User: The target is a conserved protein from Sulfolobaceae.

Target sequence: MEINRMGNNKLKILVDTNILMNVYDGIDPFELVISYLEYKPEFYVSKATIMELDKFLNEEKSVIKQKRARVAMLYLETNKSSWTLIDEADNILVDNLLLELCKQYNFIIFTSDRILKNRALKEGIKVIYLVPKGKNISLNFII

Starting nanobody, numbered sequentially along the chain: QVQLQESGGGLVQPGGSLRLSCAASGTTSIPLSMGWYRQAPGKERELVASIMLGDVIRYAESVEGRFTISRDNVKNTLYLQMNSLKPEDTAMYYCRDKMSGSWGQGTQVTVSS

Predicted starting complex, target first:
Amino acid sequence: MEINRMGNNKLKILVDTNILMNVYDGIDPFELVISYLEYKPEFYVSKATIMELDKFLNEEKSVIKQKRARVAMLYLETNKSSWTLIDEADNILVDNLLLELCKQYNFIIFTSDRILKNRALKEGIKVIYLVPKGKNISLNFII
Amino acid sequence: QVQLQESGGGLVQPGGSLRLSCAASGTTSIPLSMGWYRQAPGKERELVASIMLGDVIRYAESVEGRFTISRDNVKNTLYLQMNSLKPEDTAMYYCRDKMSGSWGQGTQVTVSS
Repeated sequence: MEINRMGNNKLKILVDTNILMNVYDGIDPFELVISYLEYKPEFYVSKATIMELDKFLNEEKSVIKQKRARVAMLYLETNKSSWTLIDEADNILVDNLLLELCKQYNFIIFTSDRILKNRALKEGIKVIYLVPKGKNISLNFII
Repeated sequence: QVQLQESGGGLVQPGGSLRLSCAASGTTSIPLSMGWYRQAPGKERELVASIMLGDVIRYAESVEGRFTISRDNVKNTLYLQMNSLKPEDTAMYYCRDKMSGSWGQGTQVTVSS
């Protein structure tokens, strides 16, 4: 896909918790998107996502979910030059916060959660969706 | 293997202040998520404060506004500044590296007149 130089800026992509949790299964989410776009976009991670990962490390009884969260945190540290923290906190549900951030900052949501995807589409938010089996992404918009 | 050593506990009067320290050594892991926990006699161990990746901070509601968590990545040391101490803050305080699951041995804080 060619990038239109006259009006085209780097895509700004907000990554949800479930995408990062897929790293445990051998998925490299930033590289999937970079390979598809053939350039490096701006990735963003919300404070709420960091807090959710920490909750899974500390308060979750599922050993597998704890391991997934640990790998997700290590992935973010390893790739710290590739993403920016969005330091906005609110006492609302994480999915609601993510959609509000997308509207406020004109972010694209990157998710593997079908419910969040469908909500984003209904609100006119661009979506990158990690499809079943975790190897392909689907975009609902034209680059 | 991560080794954690707490210090700075003691006896203090209500309204007083203490600063706890937790020195981390022997680590080959990145100190991405660390926390202070406490356990009062007959109660379960509870989270007091966390500092996470990107310096994201979380406090238990009972201590918010009175306690401040911080860290010095050069000294590899975690801190808890405790102000306006109350008798209900009396507990053994523990440092934890949440990534490895390691605990310190604890330092006693006693708030009594």

Advisor: Every structure, gain, loss and neutral effect described here is a computational estimate, not a measurement.

User: Does L32R+K98Y disrupt the binder's association with the target?

Advisor: Yes, association is predicted to be severely disrupted. In the starting design, our reference, binder L32 rests against target L74 and E77, while binder K98 touches target N58 and forms a salt bridge with D54. The mutant cannot be placed reliably. Losing that charge pair may hurt, as may putting arginine beside a hydrophobic patch.

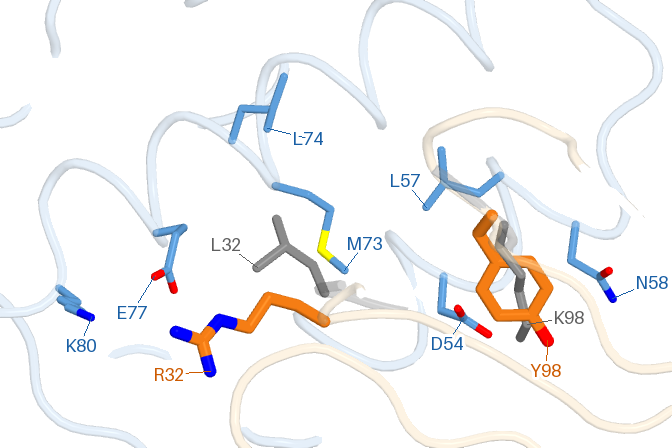
L32R+K98Y laid onto the reference pose, with old side chains gray, new ones orange and target residues, including D54, N58, L74 and E77, blue. In every panel, a dashed line is a polar contact in that particular model; the description keeps to bonds found in a majority of the models.

User: Quick question: does L53G+R58H make the binder bind better?

Advisor: No, predicted binding is far worse. Binder L53, in CDR2, nestles among target I50, M73, L76, E77 and W83, whereas glycine only grazes M73 and E77. Binder H58 meets target M51 but gives up arginine's salt bridge to E59. New links elsewhere, including binder D55 to target K80, apparently cannot compensate.

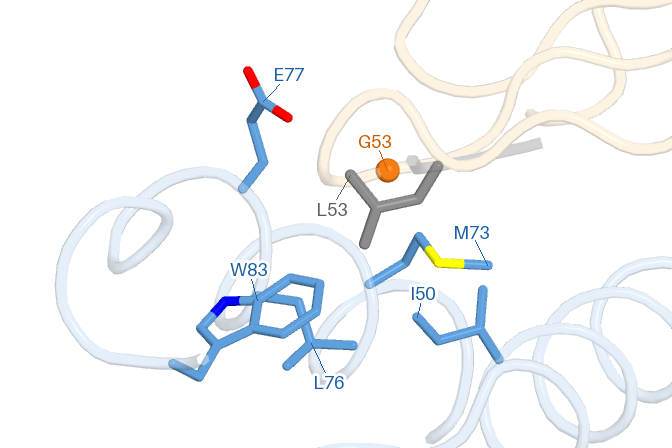
L53G beside target I50, M73, L76, E77 and W83.

User: Is L32F+R58P worth pursuing for binding?

Advisor: No, it is predicted to bind worse. Binder F32 keeps leucine's partners and adds target M73. However, binder P58 loses the salt bridge to target E59, and binder S33 loses its hydrogen bond to target D54. These losses may outweigh the added packing.

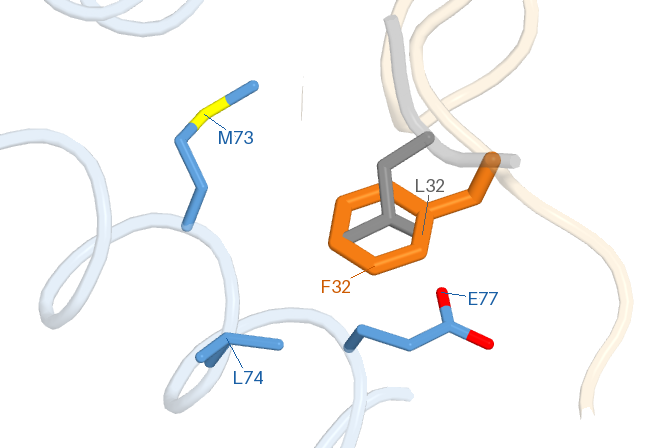
L32F beside target M73, L74 and E77.

User: Does S33R+M99Y show enhanced affinity over the reference?

Advisor: No, predicted affinity is greatly diminished. In the reference, binder S33 hydrogen-bonds to target D54, and binder M99, in CDR3, lies along target R70, M73 and L74. No dependable pose emerges for the mutant, but either larger side chain could crowd the interface.

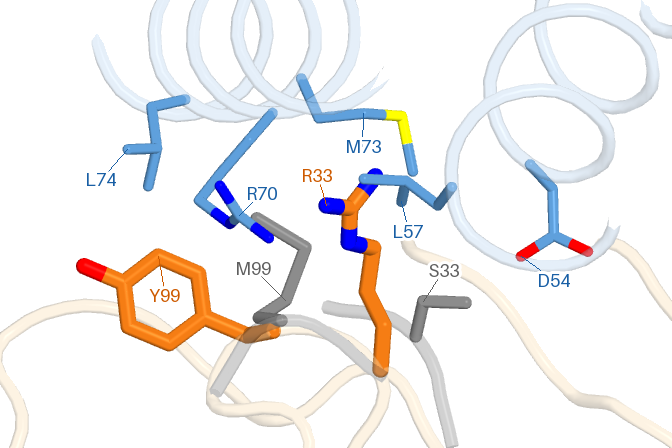
S33R+M99Y laid onto the reference pose near target D54, L57, R70, M73 and L74.

User: Does S50D+V56G disrupt association?

Advisor: Yes, modelled association suffers badly. Binder S50 normally brushes target D54, and binder V56 covers target K47, I50, M51 and L85. The mutant's placement is uncertain. Plausibly, aspartate repels target D54 while glycine strips away hydrophobic packing.

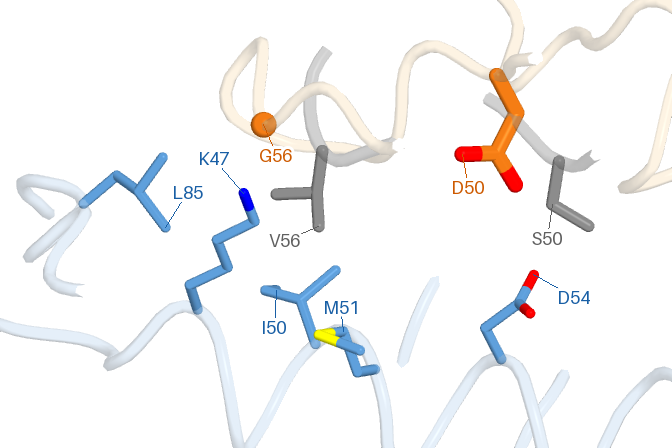
S50D+V56G near target K47, I50, M51, D54 and L85.

User: Does V56I+R58I make the binder bind better?

Advisor: Yes, predicted binding goes up, and this mutant becomes the reference. Binder I56 retains target K47, I50 and L85, though not M51. Binder I58 only skims target M51, so the old salt bridge to E59 seems dispensable. Isoleucine may fill the hydrophobic surface better than valine, but the contacts do not clearly explain the gain.

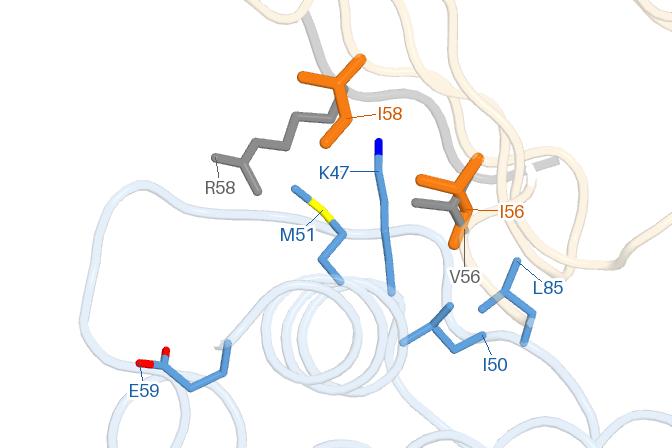
V56I+R58I near target K47, I50, M51, E59 and L85.

User: Is I56W worth pursuing?

Advisor: No, it is expected to bind far worse. Binder I56 fits against target K47, I50 and L85, and this substitution alone leaves no trustworthy pose. Tryptophan is also hydrophobic, so its size or shape is the likely problem.

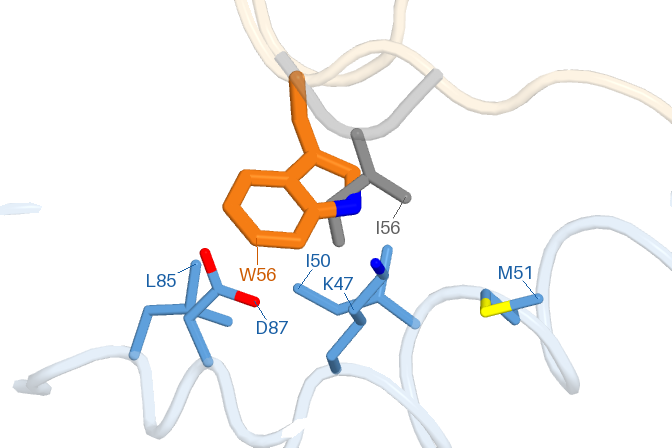
I56W near target K47, I50, M51, L85 and D87.

User: Does L32P+I56V show higher affinity than the reference?

Advisor: No, computed affinity is diminished. Binder V56 keeps isoleucine's partners, but binder P32 touches only target E77, where leucine also reaches M73 and L74. That suggests a cost from lost CDR1 packing, although the smaller valine may contribute.

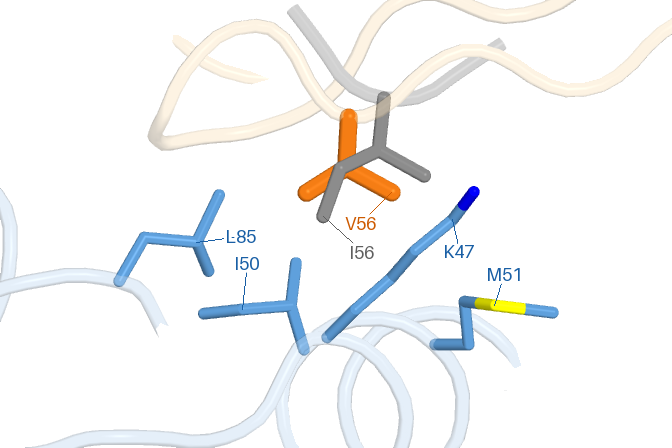
I56V beside target K47, I50, M51 and L85.

User: Does L53D disrupt association?

Advisor: Yes, the predicted disruption is large. Binder L53 sits against target I50, M73, L76 and E77, whereas aspartate forms a salt bridge with target K80. The pose shifts, separating binder L32 from target L74 and binder M52 from target I50. A negative charge probably suits this mostly hydrophobic, glutamate-edged patch poorly.

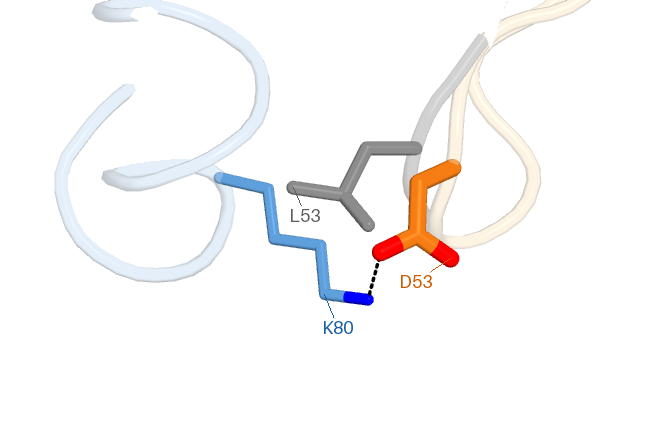
L53D and target K80, with the old binder laid onto the new pose.

User: Quick question: does L32Y+S33P improve binding?

Advisor: No, predicted binding falls sharply. In the reference, binder L32 contacts target M73, L74 and E77, and binder S33 hydrogen-bonds to target D54. The mutant has no reliable placement. Proline removes the hydroxyl and may distort CDR1, while tyrosine may be too bulky.

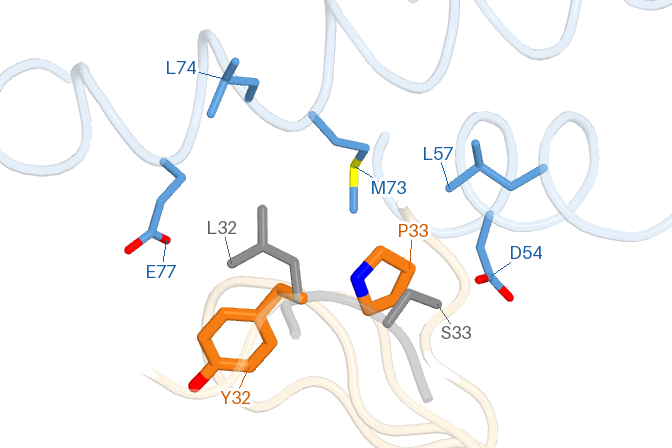
L32Y+S33P near target D54, L57, M73, L74 and E77.

User: Is L53G+K98S worth pursuing for binding?

Advisor: No, it is modelled as binding much worse. Glycine removes the binder side chain lying against target I50, M73, L76 and E77, and serine cannot replace lysine's salt bridge to target D54. Either loss could matter, and the new contacts are too uncertain to read.

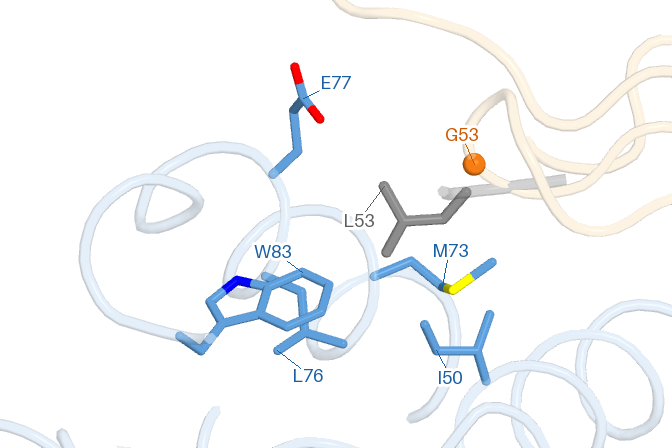
L53G laid onto the reference pose beside target I50, M73, L76, E77 and W83.

User: Does G54R show enhanced affinity over the reference?

Advisor: Yes, predicted affinity is enhanced, and G54R joins V56I+R58I in the reference. Binder G54 hardly reaches target L85, whereas arginine lies against target W83 and hydrogen-bonds to the backbone of K80 and W83. Binder S50 also gains a hydrogen bond to target D54, and binder I58 settles against target M51. The long side chain seems to exploit backbone groups beyond glycine's reach.

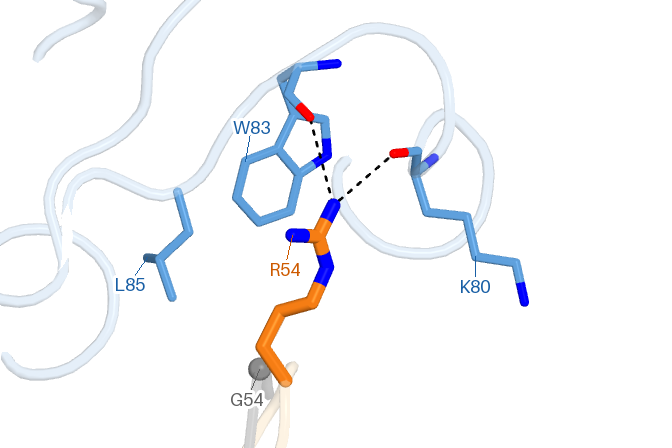
G54R beside target K80, W83 and L85.

User: Does S33A+I58V disrupt association?

Advisor: No, association is predicted to be promoted, and both substitutions enter the reference. Binder A33 gives up the hydrogen bond to target D54 and just brushes L57, while binder V58 keeps target M51. Hydrogen bonds appear from binder R96 to target Q66 and from binder K98 to target N58, and binder M52 trades target M51 for M73. Smaller side chains may let their neighbours settle better, but neither substitution can be credited alone.

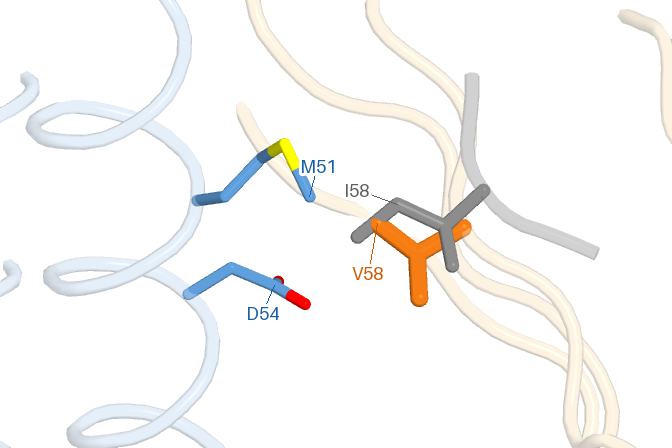
I58V near target M51 and D54.

User: Does L32M+K98Y make the binder bind better?

Advisor: No, computed binding is far worse. Binder M32 keeps target L74 and E77 and adds M73. Binder Y98 still contacts target L57 and R70, but loses lysine's salt bridge to D54 and hydrogen bond to N58. Those polar losses are the likeliest cause, although binder L53 also slips off target I50 and W83.

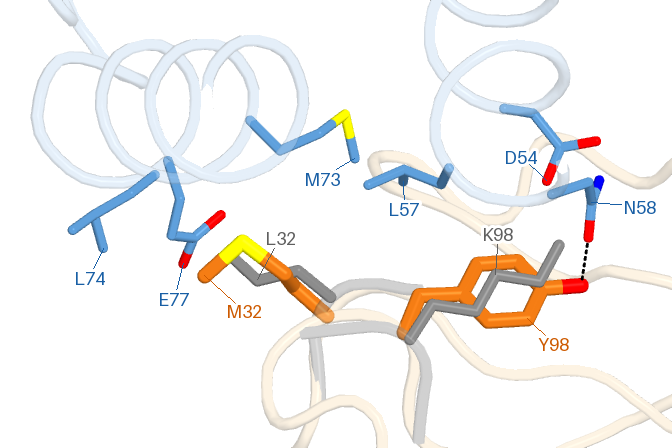
L32M+K98Y near target D54, L57, N58, M73, L74 and E77.

User: Is L32I+R96M worth pursuing?

Advisor: Not for binding, which is predicted to be about unchanged, so the reference stays. Binder I32 adds target M73 to leucine's contacts, while binder L53 trades target I50 and W83 for E77. Binder M96 makes no lasting contact, losing the hydrogen bond to target Q66 but also removing a positive charge near target R70. These effects may cancel.

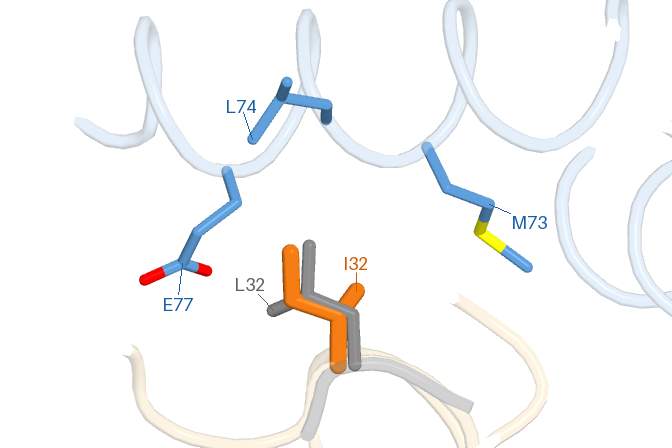
L32I beside target M73, L74 and E77.

User: Does A33S+I56V show enhanced affinity over the reference?

Advisor: No, modelled affinity is diminished. Binder S33 regains its hydrogen bond to target D54, but binder V56 loses target M51 and L85. Binder L53 also leaves target I50, and binder R96 no longer bonds to target Q66. The restored bond apparently does not repay these losses.

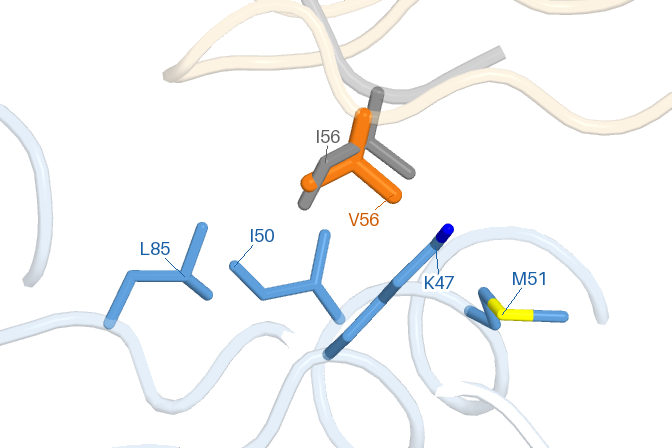
I56V near target K47, I50, M51 and L85.

User: Does S50T+L53V disrupt association?

Advisor: Yes, severely, according to the prediction. Binder T50 loses serine's hydrogen bond to target D54. Binder V53 touches target I50, M73 and E77 but misses L76 and W83, and the bond from binder R96 to target Q66 disappears. Both substitutions look conservative, yet both add branching next to the backbone, which may fit poorly here.

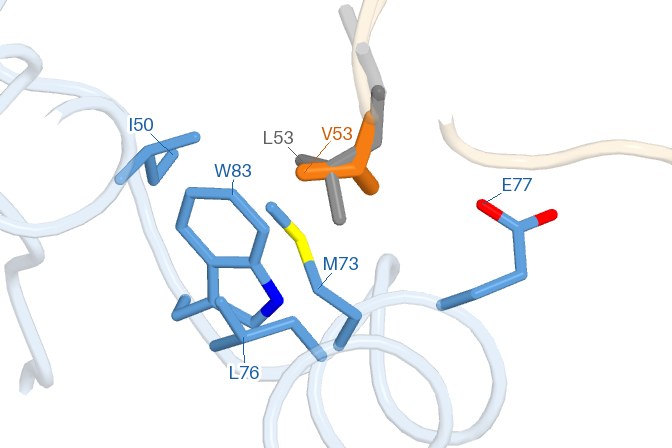
L53V beside target I50, M73, L76, E77 and W83.

User: Quick question: does L32P+R54A improve binding?

Advisor: No, predicted binding drops steeply. Binder A54 loses arginine's hydrogen bond to the target K80 backbone and its packing against W83 and L85. Binder P32 keeps target E77 but loses L74, and binder R96 releases target Q66. Both substitutions probably contribute.

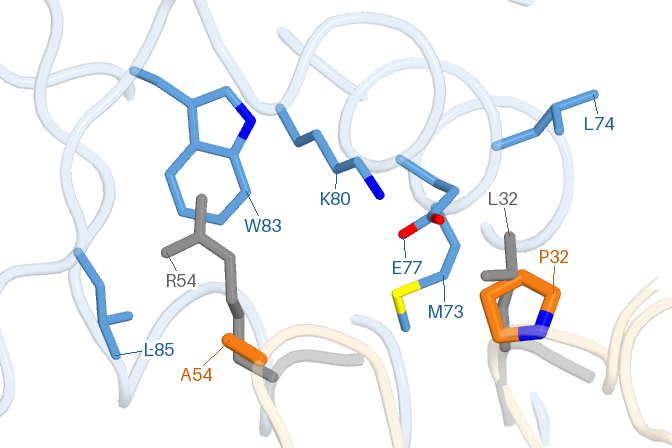
L32P+R54A near target M73, L74, E77, K80, W83 and L85.

User: Which design comes out best overall?

Advisor: The one carrying S33A+G54R+V56I+R58V. It is predicted to bind far better than the starting nanobody, with a confidently modelled interface.

Its sequence: QVQLQESGGGLVQPGGSLRLSCAASGTTSIPLAMGWYRQAPGKERELVASIMLRDIIVYAESVEGRFTISRDNVKNTLYLQMNSLKPEDTAMYYCRDKMSGSWGQGTQVTVSS

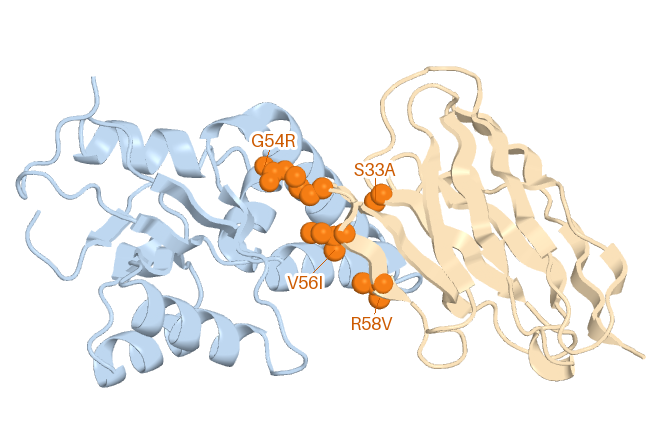
The whole final complex, with the target pale blue, the binder pale orange and side chains that differ from the start as orange spheres.

User: What does this target want from a binder?

Advisor: The predictions favor a well-fitted hydrophobic CDR2. Binder M52 and L53 together cover target I50, M73, L76 and W83, and binder I56 covers target K47, I50, M51 and L85. At binder position 58, a modest nonpolar residue against target M51 suffices. From the other loops, binder L32 and M99 extend the packing along the target helix bearing R70, M73 and L74.

They also favor polar anchors around this core: binder R54 reaching the target K80 backbone, binder K98 pairing with target D54 and N58, binder S50 bonding to target D54, and binder framework Y37 bonding to target N58. Binder position 33 seems to need smallness more than a hydrogen bond, and positions 32 and 96 tolerate at least L32I+R96M.

The clearest binder substitutions to avoid are L53D and I56W, each strongly disfavored alone. Paired substitutions also argue, less directly, against shortening binder L53 or I56, replacing K98, placing an acid at position 50, or putting proline or bulky residues at 32 and 33.